# Side-chain changes in a minibinder against a PEP-CTERM protein

The target, a PEP-CTERM protein-sorting domain-containing protein from Pseudoduganella: MKRTPPVTFARRVARRTVGKFTAGTFAAGIFALAAALPAHAESISAIAQVQGWVNSNGGSNEATPLGNTFTGNETGMRFNSWAAFFIPAGTTWASATLSLSPSVYGNAPPSVIGLFDVEGGLQPLLNTFEPGTGVFADLGSGTRYAAATLHDSPVDISLNGAALADINALAGAYFVIGFTNQTLNAVPVEAGDQGIYLGGIRNEPYLELTLSTVPAVPEPGTYAMLLAGLAVAGVAARRRR

The starting minibinder, 72 residues long: MSDPYILFFQLKDGKMYLMVTDDDYKNSFYLIKNGKLKEISHKEFLKIYLEGGEAFIVKVPDEETALKIASS

Folding the sequences together gives this model.
Amino acid sequence: MKRTPPVTFARRVARRTVGKFTAGTFAAGIFALAAALPAHAESISAIAQVQGWVNSNGGSNEATPLGNTFTGNETGMRFNSWAAFFIPAGTTWASATLSLSPSVYGNAPPSVIGLFDVEGGLQPLLNTFEPGTGVFADLGSGTRYAAATLHDSPVDISLNGAALADINALAGAYFVIGFTNQTLNAVPVEAGDQGIYLGGIRNEPYLELTLSTVPAVPEPGTYAMLLAGLAVAGVAARRRR
Amino acid sequence: MSDPYILFFQLKDGKMYLMVTDDDYKNSFYLIKNGKLKEISHKEFLKIYLEGGEAFIVKVPDEETALKIASS
């Protein structure tokens, strides 16, 4: 089983996001509306507290911080993964984004990764090296939270309303996401050892969940016009990715 | 193949721990107390770690650095 290089530096981060708008020709009307929205906005980010994989024979790695999160096929088995996030109490969240920087094992193609609820919760994932084939199946089934094509570049994944409902029901508890490689699930396991590491394999960046009180919306015409006026400055910010 | 690495943890209540990963990706866990390391089980670590909610986590080059951080 191949592994990525060791992680370098990690920490848990909580942050609060407040909008920044300045006066200008549009600013009196836009500033009042935009200032009201950002001034009421709240955002936090946290890395997965504990994570790991479960294979199709019902075996697992140790559930640890920054544990290996492989999705794909190896040694005649399929691998699903999971990550658990502590949800703070006291706020109702309106959007959730999962950020990750995947890497490729073998010659895995860009793969559609399905994100699902974990009906059995966190506890079966913590118990042993043998959570069982039912736990493996649970990580790739049930209510879908999202799907994304992953390969070897950073990705931000917006989680849907079902995920938000579960997150908001889990105030003060752990929210768990299951991951399955839908692309490689359609390929015989004997076709080769290949897959996608989701992140947290001793390396930065981590699996990071960002919760916000601002709804995730498709760019409506109004937001597109506001963001177009400010996006010139925002292009420089993307150099941090 | 790769070098072992060490993660230092400080929990919200001030308890401090170490996770050591060897070059075969095997993990061992330690409580830091009174300037010393006491090995604890994976199950014991998870119980304490997850009950704490948030933790400060940093990679350290060796156990001596972790003990220095723990004493400061």

The site combined target loops around E62–L66 and R202 with strand residues Q49, V50 and Y174 and helical L126. The binder laid its strands against target T64, P65 and L66, while its first helix reached from target E62 to Y174. All structures and binding effects described here were computed, not measured.

Each trial altered the best design so far, called the reference, and was compared with it.

## 1. F29R + F45V + L46F

The F29R + F45V + L46F variant was predicted to bind the target far worse than the starting design. Binder F29, F45 and L46 had rested on target T64, P65 and L126, respectively; afterwards, the binder could not be placed reliably. Adding a charge while reshaping this nonpolar surface may have spoiled the fit.

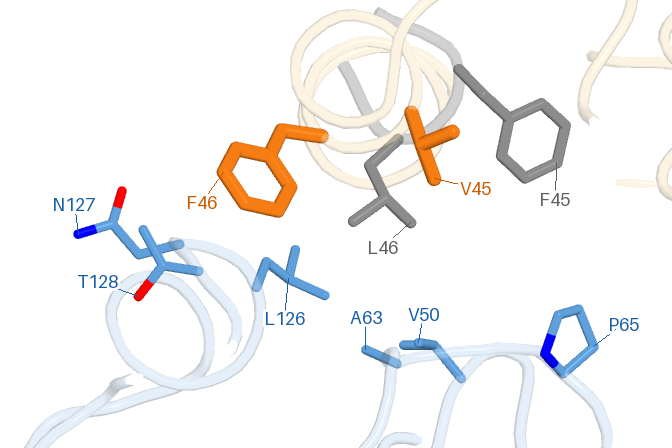
L46F and F45V near target P65 and L126, with old side chains gray, new ones orange and target residues blue. Each close-up shows one of several predicted models, with close polar atoms joined by dashes; a bond that most other predictions lack is treated as absent in the text.

## 2. Y5Q + H42W + G53T + I57V

Carrying Y5Q + H42W + G53T + I57V, the binder formed a far weaker predicted interaction than the reference. Binder H42 had lain against target E62 and hydrogen-bonded to the backbone of target A63, while the G53 backbone bonded to target Q49. No dependable binding geometry remained. Tryptophan may have been too bulky, or threonine too restrictive for a glycine loop.

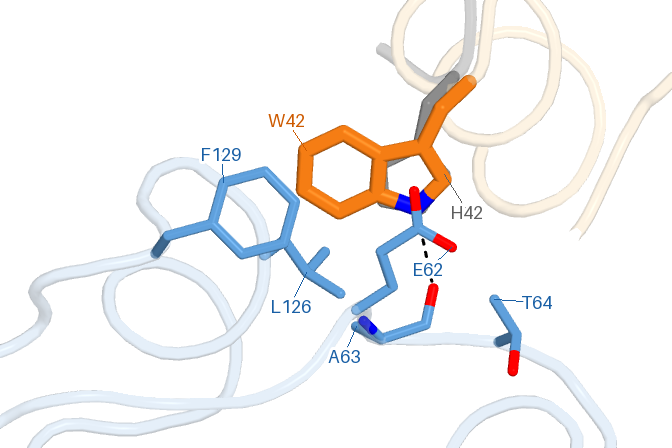
H42W beside target E62, A63 and T64.

## 3. D3T + P4E + I6F

Predicted binding improved after D3T + P4E + I6F, and this design became the reference. Binder P4 and I6 had lacked steady contacts, but E4 now lay against target R202 and F6 against target L66, a natural nonpolar partner for its ring. D3T removed only a glancing contact with target R202.

The binder shifted, taking M19 off target T64. Its E54 reached target F86, I57 met target I47, and the A55 backbone bonded to target Q49. This broader coverage plausibly explained the gain.

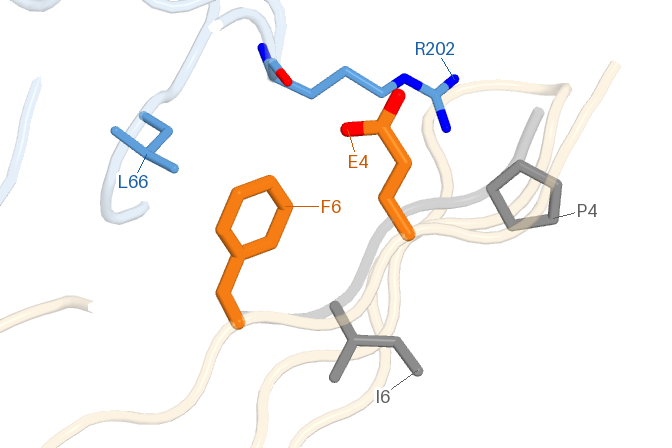
I6F and P4E with target L66 and R202, the old binder superimposed on the new pose.

## 4. N27L + H42N + E54Y

The N27L + H42N + E54Y variant was computed to bind far worse. Binder L27 touched target T64 but could not retain asparagine's hydrogen bond to target E62. N42 bonded to that glutamate, giving up histidine's bond to the target A63 backbone. Y54 kept the contact with target F86 and added target F9 and P88, but binder A55 lost its bond to target Q49. Extra packing apparently did not repay the disturbed hydrogen bonding.

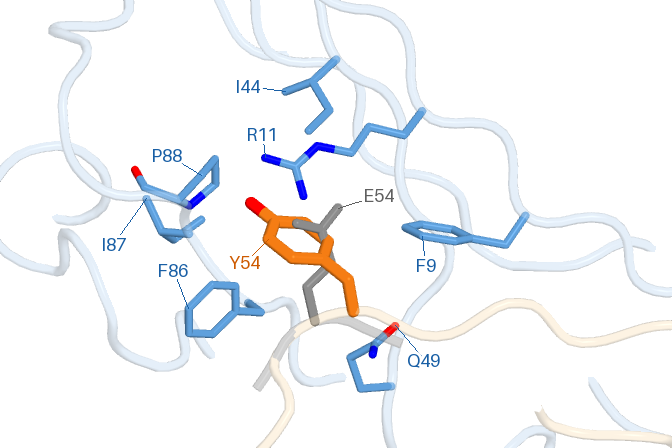
E54Y among target F9, F86 and P88.

## 5. F6V + Y49K + V58G

With F6V + Y49K + V58G, the modelled interaction was much weaker than that of the reference. Binder F6 had covered target L66, and Y49 had lain against target Q49 and P65 while bonding to the Q49 backbone. The variant found no convincing placement. Losing the rings was a likely cause, although glycine could also have loosened the strand at V58, which had no steady target contact.

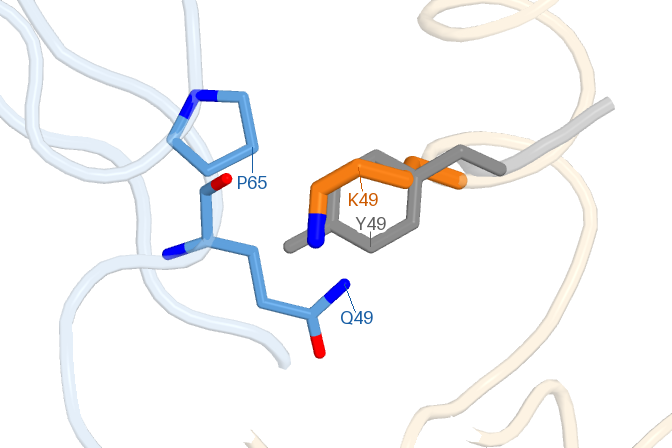
Y49K beside target Q49 and P65, the variant superimposed on the earlier pose.

## 6. Q10N + Y30F + H42N + A55T

Predicted binding fell sharply after Q10N + Y30F + H42N + A55T. Binder positions 10 and 30 made no steady contact before or after. H42N again exchanged a hydrogen bond to target A63 for one to target E62. T55 only grazed target Q49, where A55 had made a backbone bond, perhaps because its branched side chain displaced the loop. A new contact between binder K43 and target N127 did not compensate.

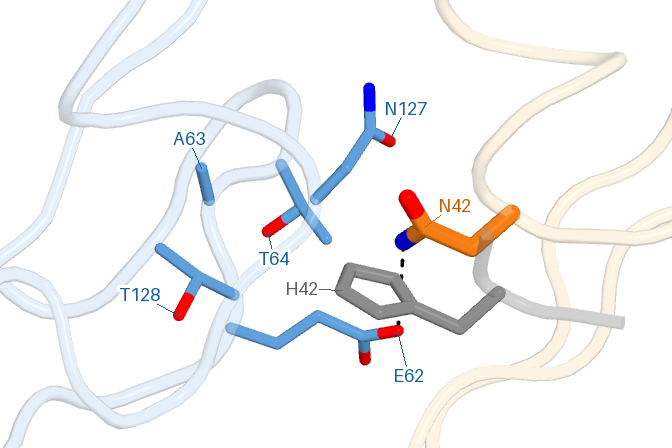
H42N near target E62, A63 and T128.

## 7. F6S + Y25D + F45M

The F6S + Y25D + F45M variant was expected to bind far worse. Binder D25 formed a salt bridge with target R202 in place of tyrosine's packing, but S6 scarcely reached target L66 and M45 left target P65. As the binder shifted, its Y49 and A55 lost their bonds to target Q49. The charge pair seemed a poor exchange for the aromatic surface removed.

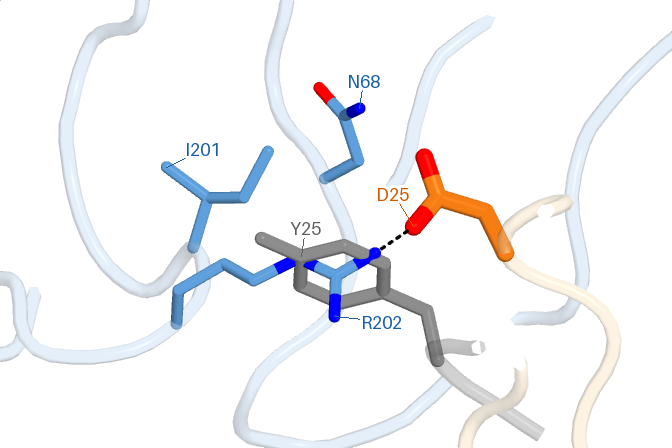
Y25D beside target N68, I201 and R202.

## 8. D22P + L46F + I57Y

Carrying D22P + L46F + I57Y, the binder had a far weaker computed interaction. The larger side chains touched more: F46 added target V50, T64 and P65, and Y57 added target L66 and Y206. However, P22 lost the backbone bond to target R202, binder G53 lost its bond to target Q49, and binder F45 left target P65. Added bulk or proline's rigidity may have pushed the interface out of register.

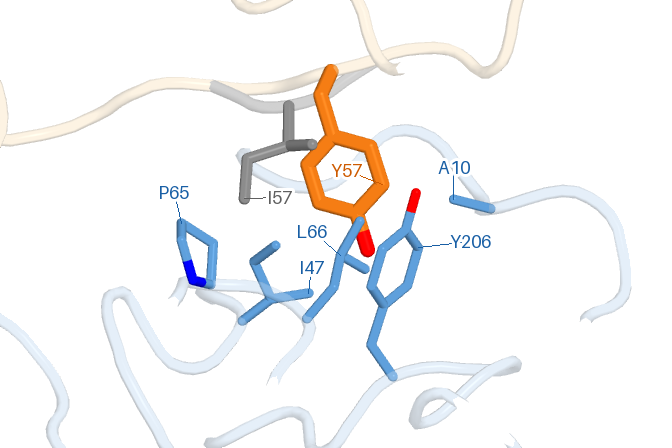
I57Y among target I47, L66 and Y206.

## 9. L46T + Y49R + K59A

Modelled binding was greatly reduced after L46T + Y49R + K59A. Binder L46 had touched target A63, and K59 had lacked a steady partner; the variant could not be positioned with confidence. Arginine, like lysine earlier, probably failed to reproduce the fit of binder Y49 against target Q49 and P65.

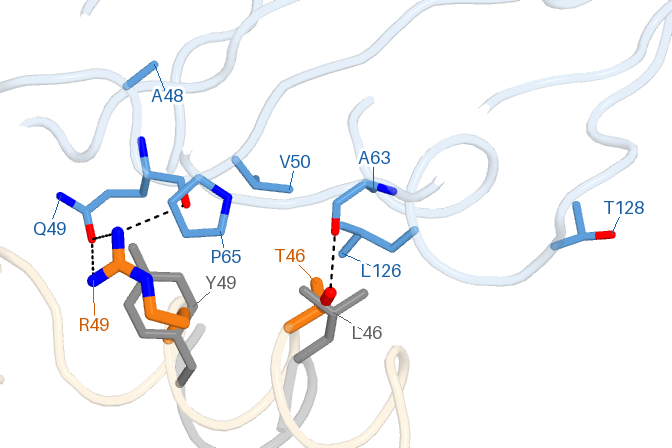
Y49R and L46T near target Q49, A63 and P65.

## 10. S2Q + F45S + K59E

The S2Q + F45S + K59E variant was predicted to bind much worse. S2Q removed a faint contact with target R202, and K59E added one with target Y206. Small, polar S45 no longer reached target P65. The binder moved, its F6 leaving target L66 and its Y49 losing the bond to target Q49. That bond had also vanished in the F45M variant, suggesting that F45 helped seat the helix.

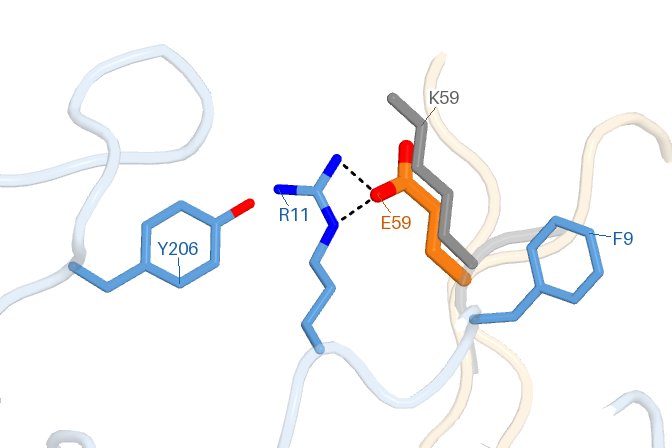
K59E near target F9, R11 and Y206, the old binder superimposed on the new pose.

## 11. E4I + F6L + Y25A + Y49F

With E4I + F6L + Y25A + Y49F, the predicted interaction was far weaker than that of the reference. Binder positions 4 and 25 left target R202, and position 6 left target L66. F49 still met target Q49 and P65, adding target V7 and F9, but lacked a hydroxyl for the hydrogen bond. The binder adopted a different pose, suggesting that the lost contacts had together oriented it.

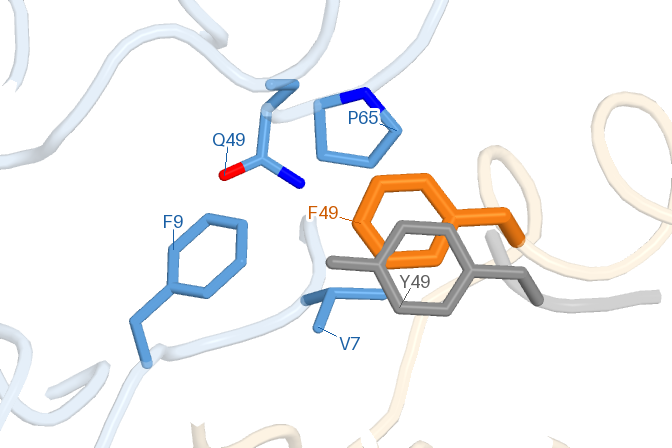
Y49F with target V7, F9, Q49 and P65, the old binder superimposed on the new pose.

## 12. S28K + N34D + S41K

Computed binding improved after S28K + N34D + S41K, and these changes joined the reference. None of these binder positions touched the target steadily before or after. The pose shifted and binder H42 gained a hydrogen bond to target E62, but the contacts did not explain how the new charges helped.

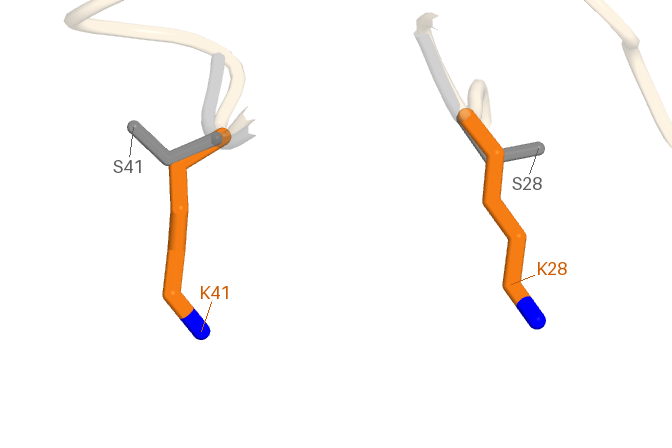
S28K and S41K, the old binder superimposed on the new pose, with no target residue near enough to draw.

## 13. G53Y + E54F + V58Y

The G53Y + E54F + V58Y variant was modelled as binding far worse. The backbone of binder G53 had bonded to target Q49, E54 had rested on target F86, and V58 had brushed target P6 and F9. No reliable pose survived. As with G53T, a side chain at position 53 may have distorted the loop, though the other rings could also have crowded the interface.

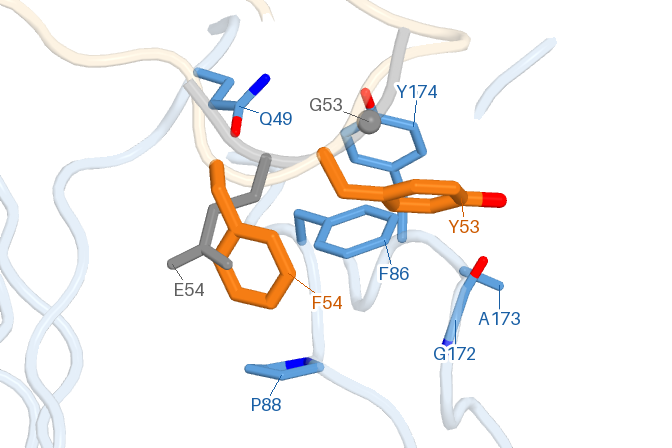
G53Y and E54F near target Q49, F86 and Y174, the variant superimposed on the earlier pose.

## 14. F6L + F29Y + L46V

Carrying F6L + F29Y + L46V, the binder formed a weaker predicted interaction. L6 kept target L66 but lost target R202, and position 46 moved from target A63 to L126. Where F29 had only grazed the target, Y29 hydrogen-bonded to target E62 and T64, while binder H42 lost its bond to E62. Binder S2 and D23 also gained polar contacts with target R202, so the contacts offered no clear reason for the decline.

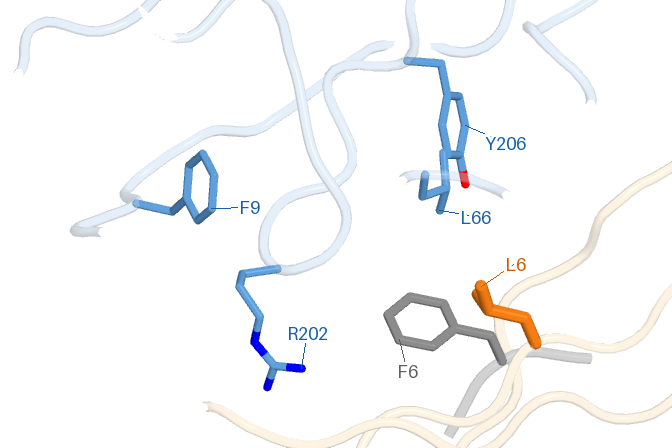
F6L beside target L66 and R202.

## 15. L7F + M16K + H42N + P61S

Predicted binding improved after L7F + M16K + H42N + P61S, making this the reference. Binder L7 had lacked a steady contact in the preceding reference, whereas F7 reached target L66, I201 and Y206, a hydrophobic patch suited to a ring. Positions 16 and 61 remained without steady contacts. N42 kept only histidine's hydrogen bond to target E62, so the bond to target A63 was dispensable here.

The binder shifted: its Y5 met target I201, its F9 and M19 replaced F8 on target P65, and its F6 left target L66. L7F was a plausible source of the gain, but was not tested alone.

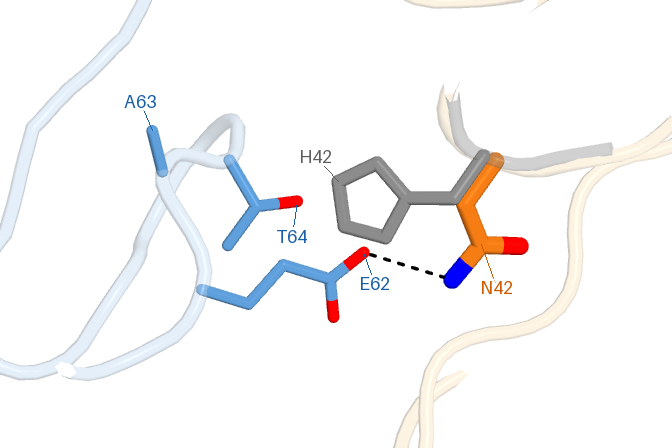
H42N beside target E62, A63 and T64.

## The resulting design

The design from trial 15 was the best overall, with far better predicted binding than the start. It carried D3T + P4E + I6F, S28K + N34D + S41K, and L7F + M16K + H42N + P61S, and its interface was modelled with confidence.

Its sequence: MSTEYFFFFQLKDGKKYLMVTDDDYKNKFYLIKDGKLKEIKNKEFLKIYLEGGEAFIVKVSDEETALKIASS

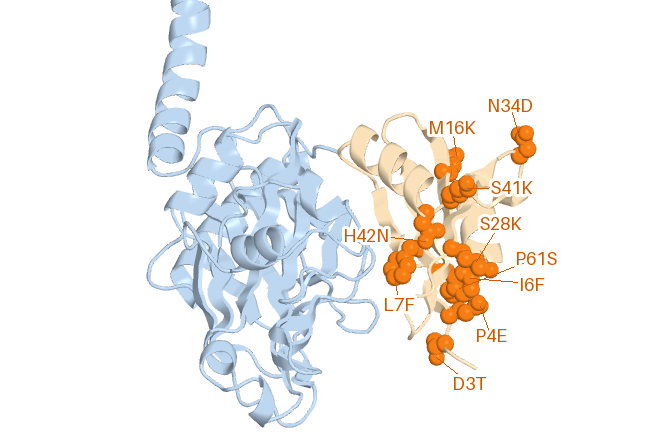
The final complex, with the target pale blue, the binder pale orange and side chains that differ from the start as orange spheres.

## What the target wanted

Because changes always came in groups, preferences at single positions remained inferences. The predictions favored aromatic and nonpolar cover for the target's loops: binder F7 on target L66 and I201, Y5 and Y25 around target I201, and binder F9, M19 and F29 on target P65. Binder L50 and I57 supplied aliphatic packing on target V50 and I47, respectively.

They also favored hydrogen bonds to target Q49, from tyrosine at binder position 49 and from the backbones of small G53 and A55. Target E62 suited polar partners, binder N27 and either histidine or asparagine at 42. Binder D23 and K59 supplied complementary charges for target R202 and E204.

The predictions disfavored combinations that replaced binder Y49, Y25 or L46, removed the ring from F6 or F45, or enlarged residues 53–55. Added bulk was not favored when it came at the cost of the hydrogen bonds to target Q49.